# Fitting a minibinder to a thiamine-binding domain protein

The surface this binder covers combines one face of a helix, the neighbouring strands and their connecting loops. It offers hydrophobic side chains, exposed backbone and acidic glutamates. It belongs to a thiamine-binding protein domain-containing protein from Acidaminobacter, and the sequence used here may be one domain of it.

Target sequence: MSSMGKAAGLVGAQVIFTPVQTSDVEAAVESALKVIHEFPLSIETNAMATLIRGDLETILDMVSALYKAMDSQGVFTLDIRLSNTCGI

The starting minibinder, 89 residues long: SEQEEETALIRTILQGQIGSLRWNLEQNPDAPDAERKQRILARLIELLIRFAESDDIEEMKRLLREMIRLLEEAGYSAEYMGRSREFAQ

Backbone model:
């Protein structure tokens, strides 16, 4: 079987959630993070993005849930970059 | 840890604030204050990188206070920056 951390199905994602046309950016970001943290994913933040690692289907479910939850609250852009490099 | 979680929250909030300003500039390239806001955006990105790289809490607070001031100059009310202001205390 493949090595630890590079096993089949382990995916990296860079996520950038940007609330727009709202005065309360902090509240929108906090709401988005609450949704993301409902999923069993590894989550880290650098200066440019939120870095996520986990199962592909779980990441896609998270993205869908995130979009739907935030769509009901306001206007945003959402950037997702998926990779199979494991080493982000 | 609680400190790592709080710092991560603040970084994510700042990404959102900077992203919001960038989006506004992209949508309004001919606004009278566009050049000034572009300079603010460049400075905010620089400060966020320094903030993310710092392991000195007092430096992080000082950087964040400057970012809050710049965001206010760019049109974001401190009324809605409660998390950021609390961290910077």

The binder's first helix lies across target Val25, Val29 and Leu33, and its second touches the target loop around Ala47. Its C-terminal region meets target Glu26 and Glu30.

Every structure and binding outcome described here is a computational prediction, not a measurement. Each step mutates the current lead, the best design so far, and is compared with it. Mutations always refer to the binder.

## 1. What does Leu9→Lys/Tyr76→Leu/Ser84→Asn do?

Prediction: It underperforms the starting design by a wide margin in silico.

Binder Leu9 grazes target Glu30 and Leu33, the binder's loop residue Tyr76 has no steady partner, and binder Ser84 hydrogen-bonds to target Glu26. The variant cannot be placed reliably on the target, so its contacts offer no explanation.

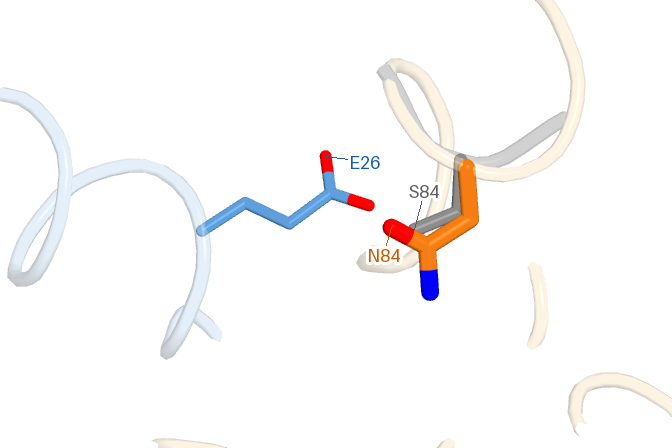
Ser84→Asn beside target Glu26, with the old side chain in gray, the new one in orange and the target in blue. Throughout, dashed lines are the polar contacts of just the one model drawn; only those that persist from model to model count as bonds in the text.

## 2. How does Trp23→Tyr/Gly82→Ser/Ser84→Leu fare?

Prediction: This variant underperforms in silico.

In the first helix, binder Tyr23 keeps tryptophan's contact with target Val20 but trades target Gln21 for Thr77. Binder positions 82 and 84 still hydrogen-bond to target Glu26 through their backbone, although the Ser84 side-chain bond is gone. The smaller ring may cover the target loop less well, but its effect is not isolated.

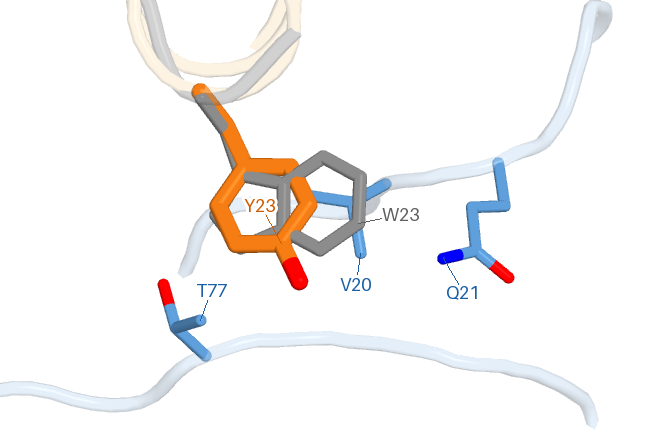
Trp23→Tyr with target Val20, Gln21 and Thr77.

## 3. What comes of Leu9→Val/Gly16→Lys/Arg83→Gln?

Prediction: In silico, it heavily underperforms the current lead.

Binder Gly16 sits lightly against target Phe17, Thr18, Pro19, Val25 and Val29, while binder Arg83 forms a salt bridge with target Glu30. No dependable binding arrangement emerges for the variant. A long, charged lysine may fit poorly against that largely hydrophobic patch, though the other mutations could contribute.

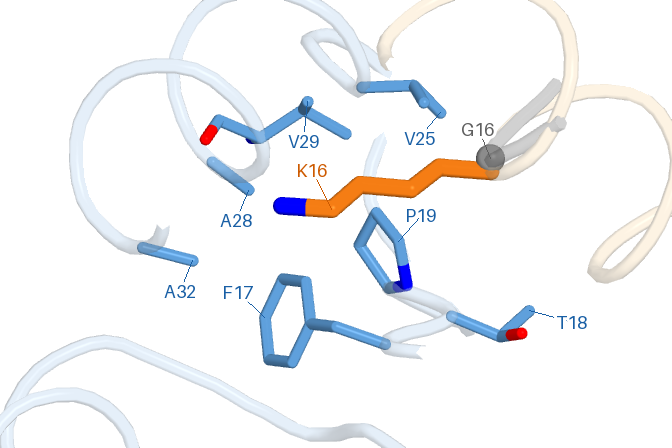
Gly16→Lys, overlaid on the earlier design's pose, near target Phe17, Pro19, Val25 and Val29.

## 4. What happens with Ser20→Asn?

Prediction: Asparagine outperforms serine in silico, and this variant becomes the current lead.

Binder Ser20, in the first helix, only brushes target Thr18, Pro19, Val20 and Val25. Asn20 hydrogen-bonds to the backbone of target Pro19 and rests against Val25. Its slightly longer side chain appears to bring an amide within reach of backbone that serine leaves unpaired.

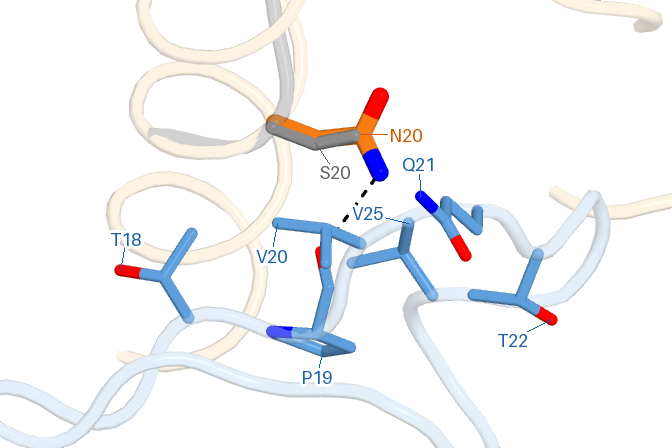
Ser20→Asn beside the target stretch from Thr18 to Thr22, and Val25.

## 5. Where does Thr12→Ser/Gly16→Ala/Tyr80→Gly land?

Prediction: The combination underperforms the current lead in silico.

Binder Ser12 keeps target Leu33 and gains a hydrogen bond to Thr45, but loses Val29. Binder Ala16 settles against target Pro19. Removing the binder's Tyr80 ring gives up target Ser23 and Asp24, leaving glycine just grazing Glu26. The lost packing, or a more flexible loop, may outweigh the gains.

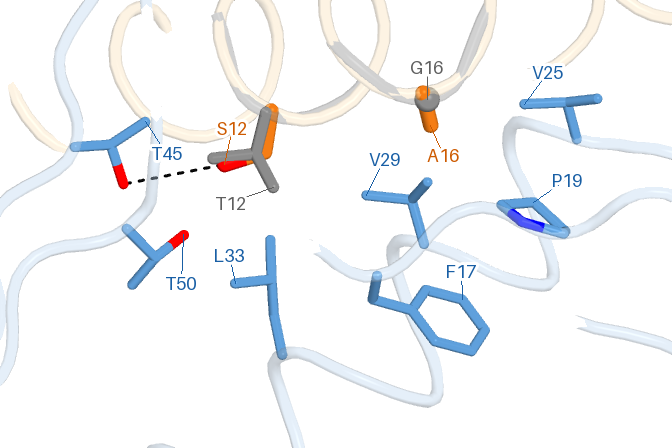
Thr12→Ser/Gly16→Ala with target Pro19, Val29, Leu33 and Thr45.

## 6. What is the effect of Gln15→Glu?

Prediction: Glutamate underperforms severely in silico.

From the first helix, binder Gln15 hydrogen-bonds to the backbone of target Asn46 and Ala47. Glutamate has nearly the same shape, but it is charged and its side chain cannot donate a hydrogen bond. The variant finds no convincing position on the target, which suggests that this site needs the neutral amide.

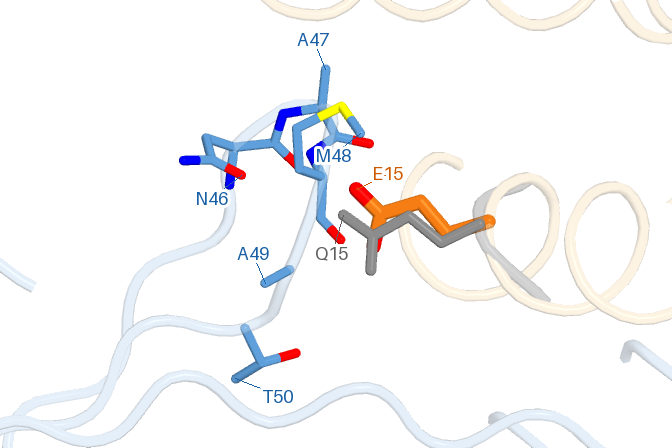
Gln15→Glu, overlaid on the earlier design's pose, beside target Asn46 through Thr50.

## 7. How does Gln15→Thr/Asn20→Tyr/Leu48→Met compare?

Prediction: It greatly underperforms the current lead in silico.

These mutations replace the binder amides that bond to target backbone at Pro19, Asn46 and Ala47, along with a second-helix leucine that touches target Ala47. The modelled complex is too uncertain to read new contacts from. Losing those amides is a plausible cause.

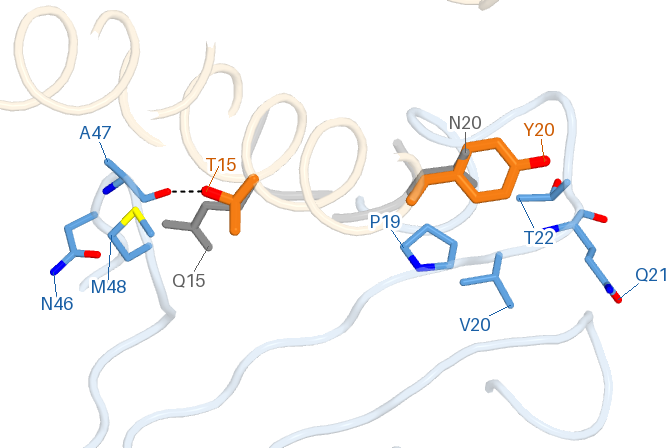
Gln15→Thr/Asn20→Tyr with target Pro19 through Thr22 and Asn46 through Met48.

## 8. What does Tyr80→His do?

Prediction: The two designs are about level in silico, and the current lead keeps tyrosine.

At this binder loop position, histidine lies against target Ser23 and Asp24 just as tyrosine does. Either ring seems sufficient to cover this polar stretch.

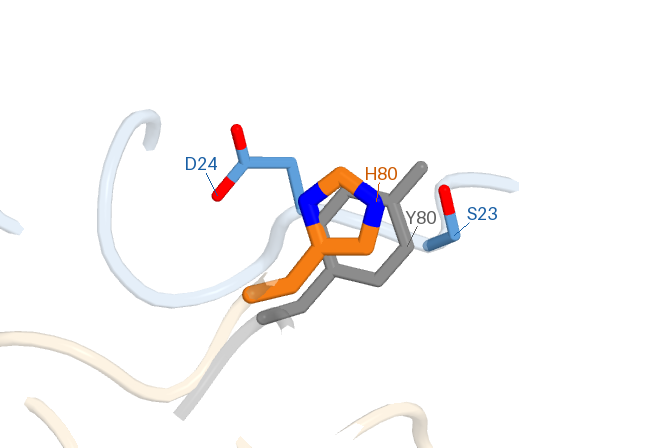
Tyr80→His beside target Ser23 and Asp24.

## 9. What comes of Ala52→Trp/Arg83→Leu/Ser84→Leu?

Prediction: By a large margin, the variant underperforms in silico.

In the binder's second helix, Trp52 extends alanine's contact with target Ala47 to Thr45 and Asn46. Binder Leu83 loses the salt bridge to target Glu30, and binder Leu84 loses the side-chain hydrogen bond to target Glu26. Tryptophan may crowd the loop, or paired leucines may suit the acidic patch poorly.

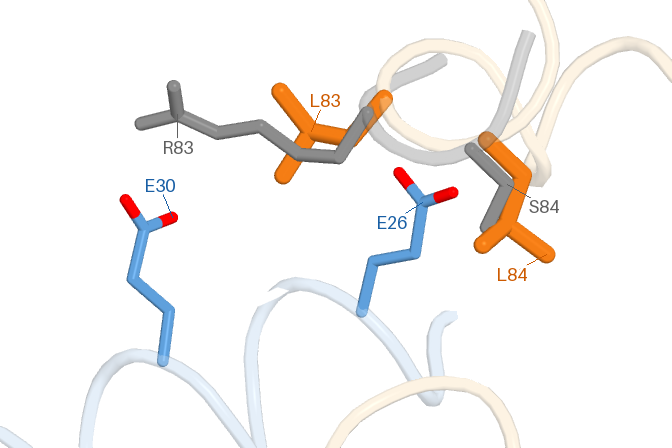
Arg83→Leu/Ser84→Leu with target Glu26 and Glu30.

## 10. How does Thr12→Val/Gln17→Asn/Arg83→Ala fare?

Prediction: It roughly matches the current lead in silico and is not carried forward.

Binder Val12, similar in shape to threonine, keeps target Val29 and Leu33 and adds Thr45. Binder Asn17 still touches target Val25. Binder Ala83 retains the backbone bond to target Glu26 but gives up arginine's packing and its salt bridge to Glu30. That bridge therefore looks dispensable, unless the other mutations compensate.

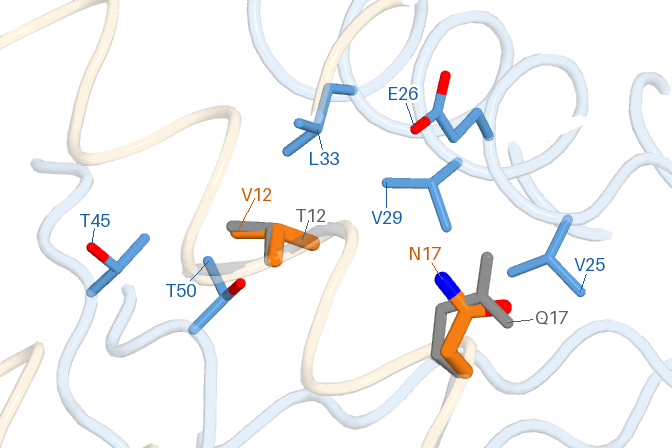
Thr12→Val/Gln17→Asn with target Val25, Val29, Leu33 and Thr45.

## 11. What happens with Asn20→Tyr alone?

Prediction: Tyrosine sharply underperforms asparagine in silico.

Binder Tyr20 spreads across target Val20, Gln21, Thr22 and Val25, and bonds to the backbone of Thr22 instead of Pro19. Farther along the interface, binder Gln15 loses its hydrogen bond to target Ala47. The bulky ring may shift the helix, gaining local contact at the expense of a distant anchor.

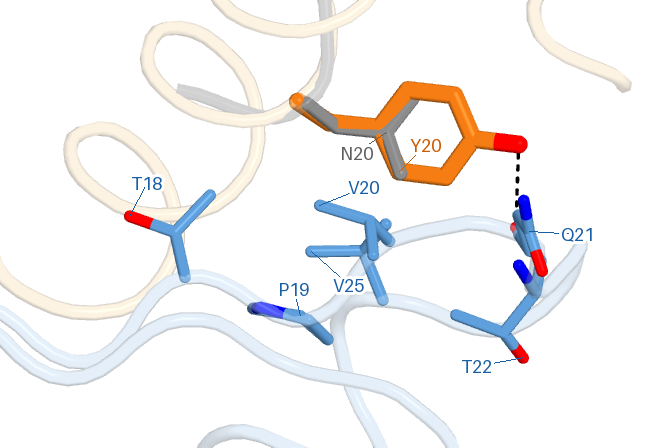
Asn20→Tyr with target Pro19, Val20, Gln21, Thr22 and Val25.

## 12. Where does Arg11→His/Ile13→Glu/Ser84→Lys land?

Prediction: In silico, this design underperforms by a long way.

Binder His11 replaces arginine's hydrogen bond to target Thr45 with packing along Thr45 to Ala47 and a bond to the Asn46 backbone. Binder Lys84 forms a salt bridge with target Glu26. Binder Glu13 keeps isoleucine's contacts with target Glu26 and Val29, but brings a negative charge close to that glutamate.

Elsewhere, binder Leu48 no longer packs against target Ala47, nor binder Arg83 against target Glu26 and Glu30. Charge repulsion is a likely contributor, though it is not tested alone.

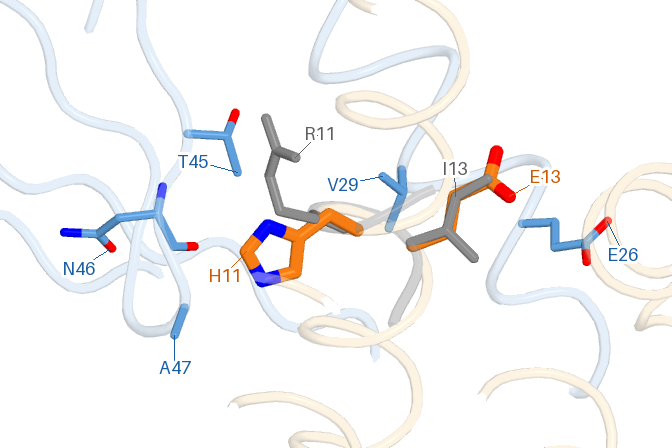
Arg11→His/Ile13→Glu with target Glu26, Val29, Thr45, Asn46 and Ala47.

## 13. What does Ser84→Leu do by itself?

Prediction: Performance is essentially unchanged in silico, so the current lead stays.

In the binder's last helix, Leu84 loses serine's side-chain hydrogen bond to target Glu26 and keeps the backbone one. The hydroxyl appears to add little, suggesting that this mutation alone does not explain steps 2 and 9.

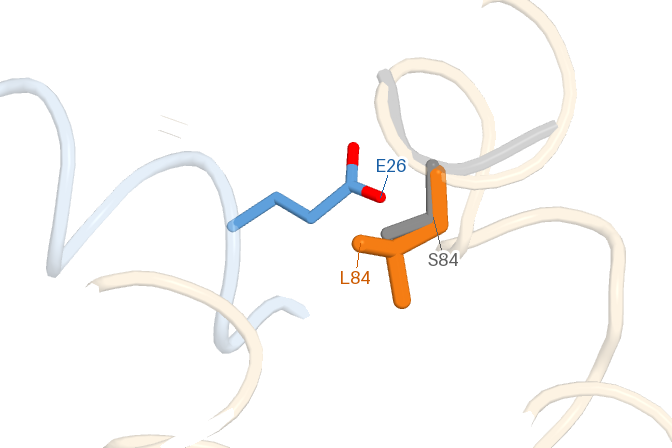
Ser84→Leu beside target Glu26.

## 14. How does Gly19→Arg/Leu48→Met/Arg83→His compare?

Prediction: The trio strongly underperforms the current lead in silico.

Binder Gly19 skims target Thr18, while binder Leu48 meets target Ala47 and binder Arg83 meets the target glutamates. Arginine may be too large for the glycine's place in the first helix, but without a trustworthy model of the complex, the cause remains open.

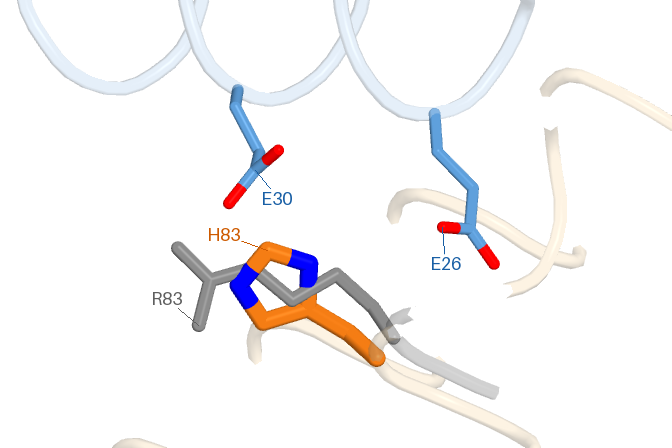
Arg83→His, overlaid on the earlier design's pose, with target Glu26 and Glu30.

## 15. What is the effect of Gly16→Met?

Prediction: Methionine underperforms glycine by a wide margin in silico.

Binder Met16 presses against target Phe17, Pro19 and Val29, which glycine hardly reaches. These hydrophobic contacts look suitable and do not themselves explain the result. There may simply be too little room, so that a long side chain props the helix away from the target.

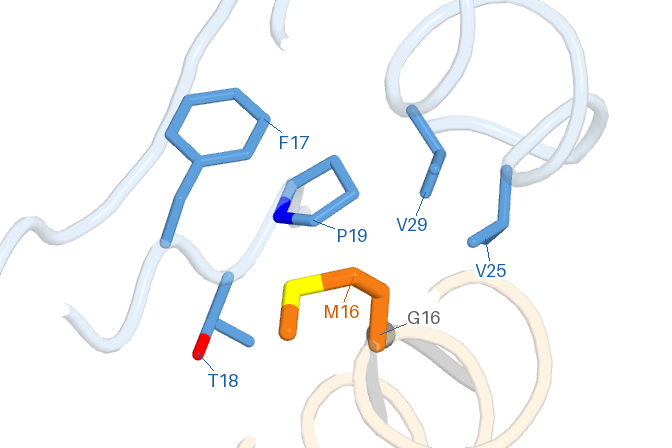
Gly16→Met with target Phe17, Thr18, Pro19, Val25 and Val29.

## 16. What comes of Asn20→Ile?

Prediction: The isoleucine variant underperforms in silico.

Binder Ile20 touches target Thr18, Pro19 and Val25, but its side chain cannot hydrogen-bond to the Pro19 backbone. Packing also lapses between binder Trp23 and target Gln21, and between binder Arg83 and target Glu30. Of the residues tried here, only asparagine bonds to Pro19, which probably accounts for its advantage.

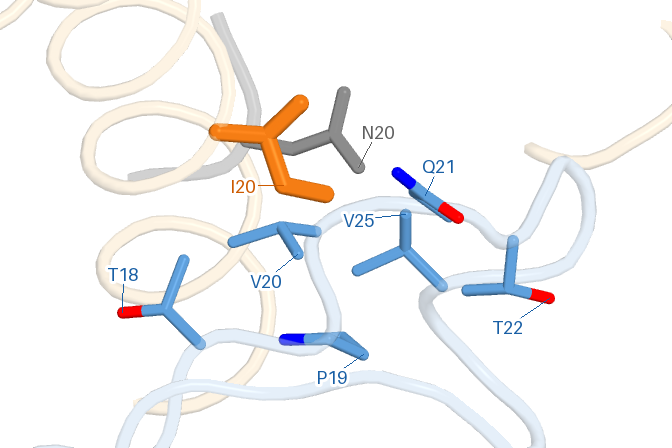
Asn20→Ile with target Thr18, Pro19, Gln21 and Val25.

## 17. How does Arg11→Ile/Gly16→Ala/Ser84→Leu fare?

Prediction: It outperforms the current lead in silico, and all three mutations are kept.

Binder Ile11 packs against target Thr45 where arginine makes a hydrogen bond. Binder Ala16 turns glycine's glancing contact with target Pro19 into packing, and binder Leu84 keeps only the backbone bond to target Glu26.

Because Ser84→Leu is neutral alone, the gain probably comes from position 11, position 16 or both. A methyl group may fill a gap too small for methionine. However, Ala16 also appears in the underperforming step 5, and neither mutation is isolated.

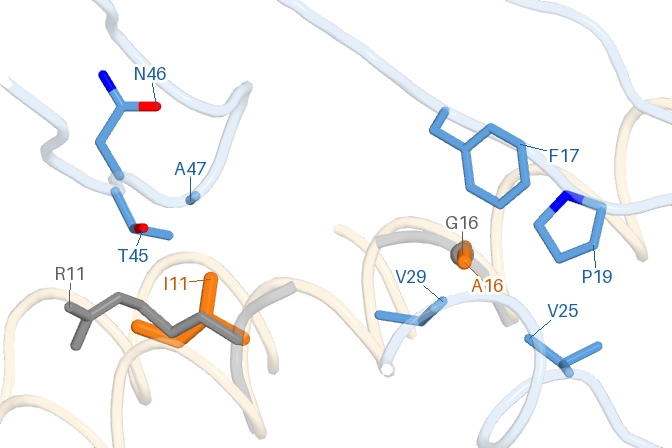
Arg11→Ile/Gly16→Ala with target Phe17, Pro19, Val29 and Thr45.

## What does this target want from a binder?

The best design overall carries Arg11→Ile/Gly16→Ala/Ser20→Asn/Ser84→Leu. It far outperforms the starting design in silico, and its interface is predicted with confidence.

Final sequence: SEQEEETALIITILQAQIGNLRWNLEQNPDAPDAERKQRILARLIELLIRFAESDDIEEMKRLLREMIRLLEEAGYSAEYMGRLREFAQ

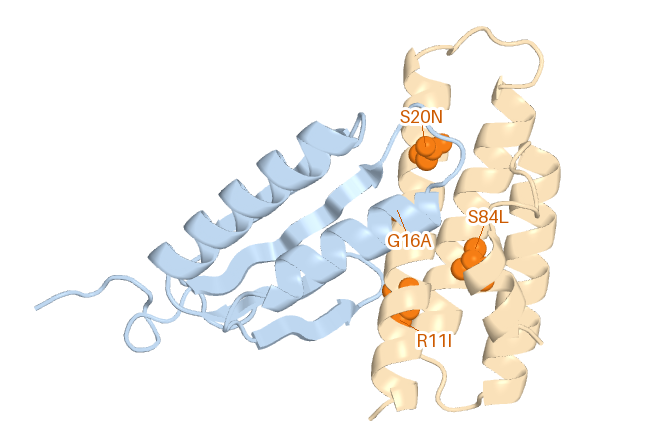
The final complex, with the target in pale blue, the binder in pale orange and the side chains that differ from the start as orange spheres.

The predictions favor a close-fitting first helix with neutral amides that reach the target's backbone: binder Gln15 for target Asn46 and Ala47, and binder Asn20 for target Pro19. Between them, binder position 16 does best with something small, such as glycine or alanine. The best design also sets branched, uncharged side chains at binder positions 11 to 13 against target Thr45, Val29 and Leu33.

Around this core, the favored models keep rings at binder positions 23 and 80 over the target loop from Val20 to Asp24, with binder Leu48 and Ala52 beside target Ala47. Binder positions 82 to 84 hold target Glu26 through their backbone, and the side chains at 83 and 84 appear more negotiable.

The predictions argue against a negative charge at binder position 15, a long side chain at 16, and a bulky or purely hydrophobic one at 20. Less directly, they disfavor an acidic residue next to target Glu26. On this surface, they reward a snug fit and well-placed hydrogen bonds over extra contact from larger side chains.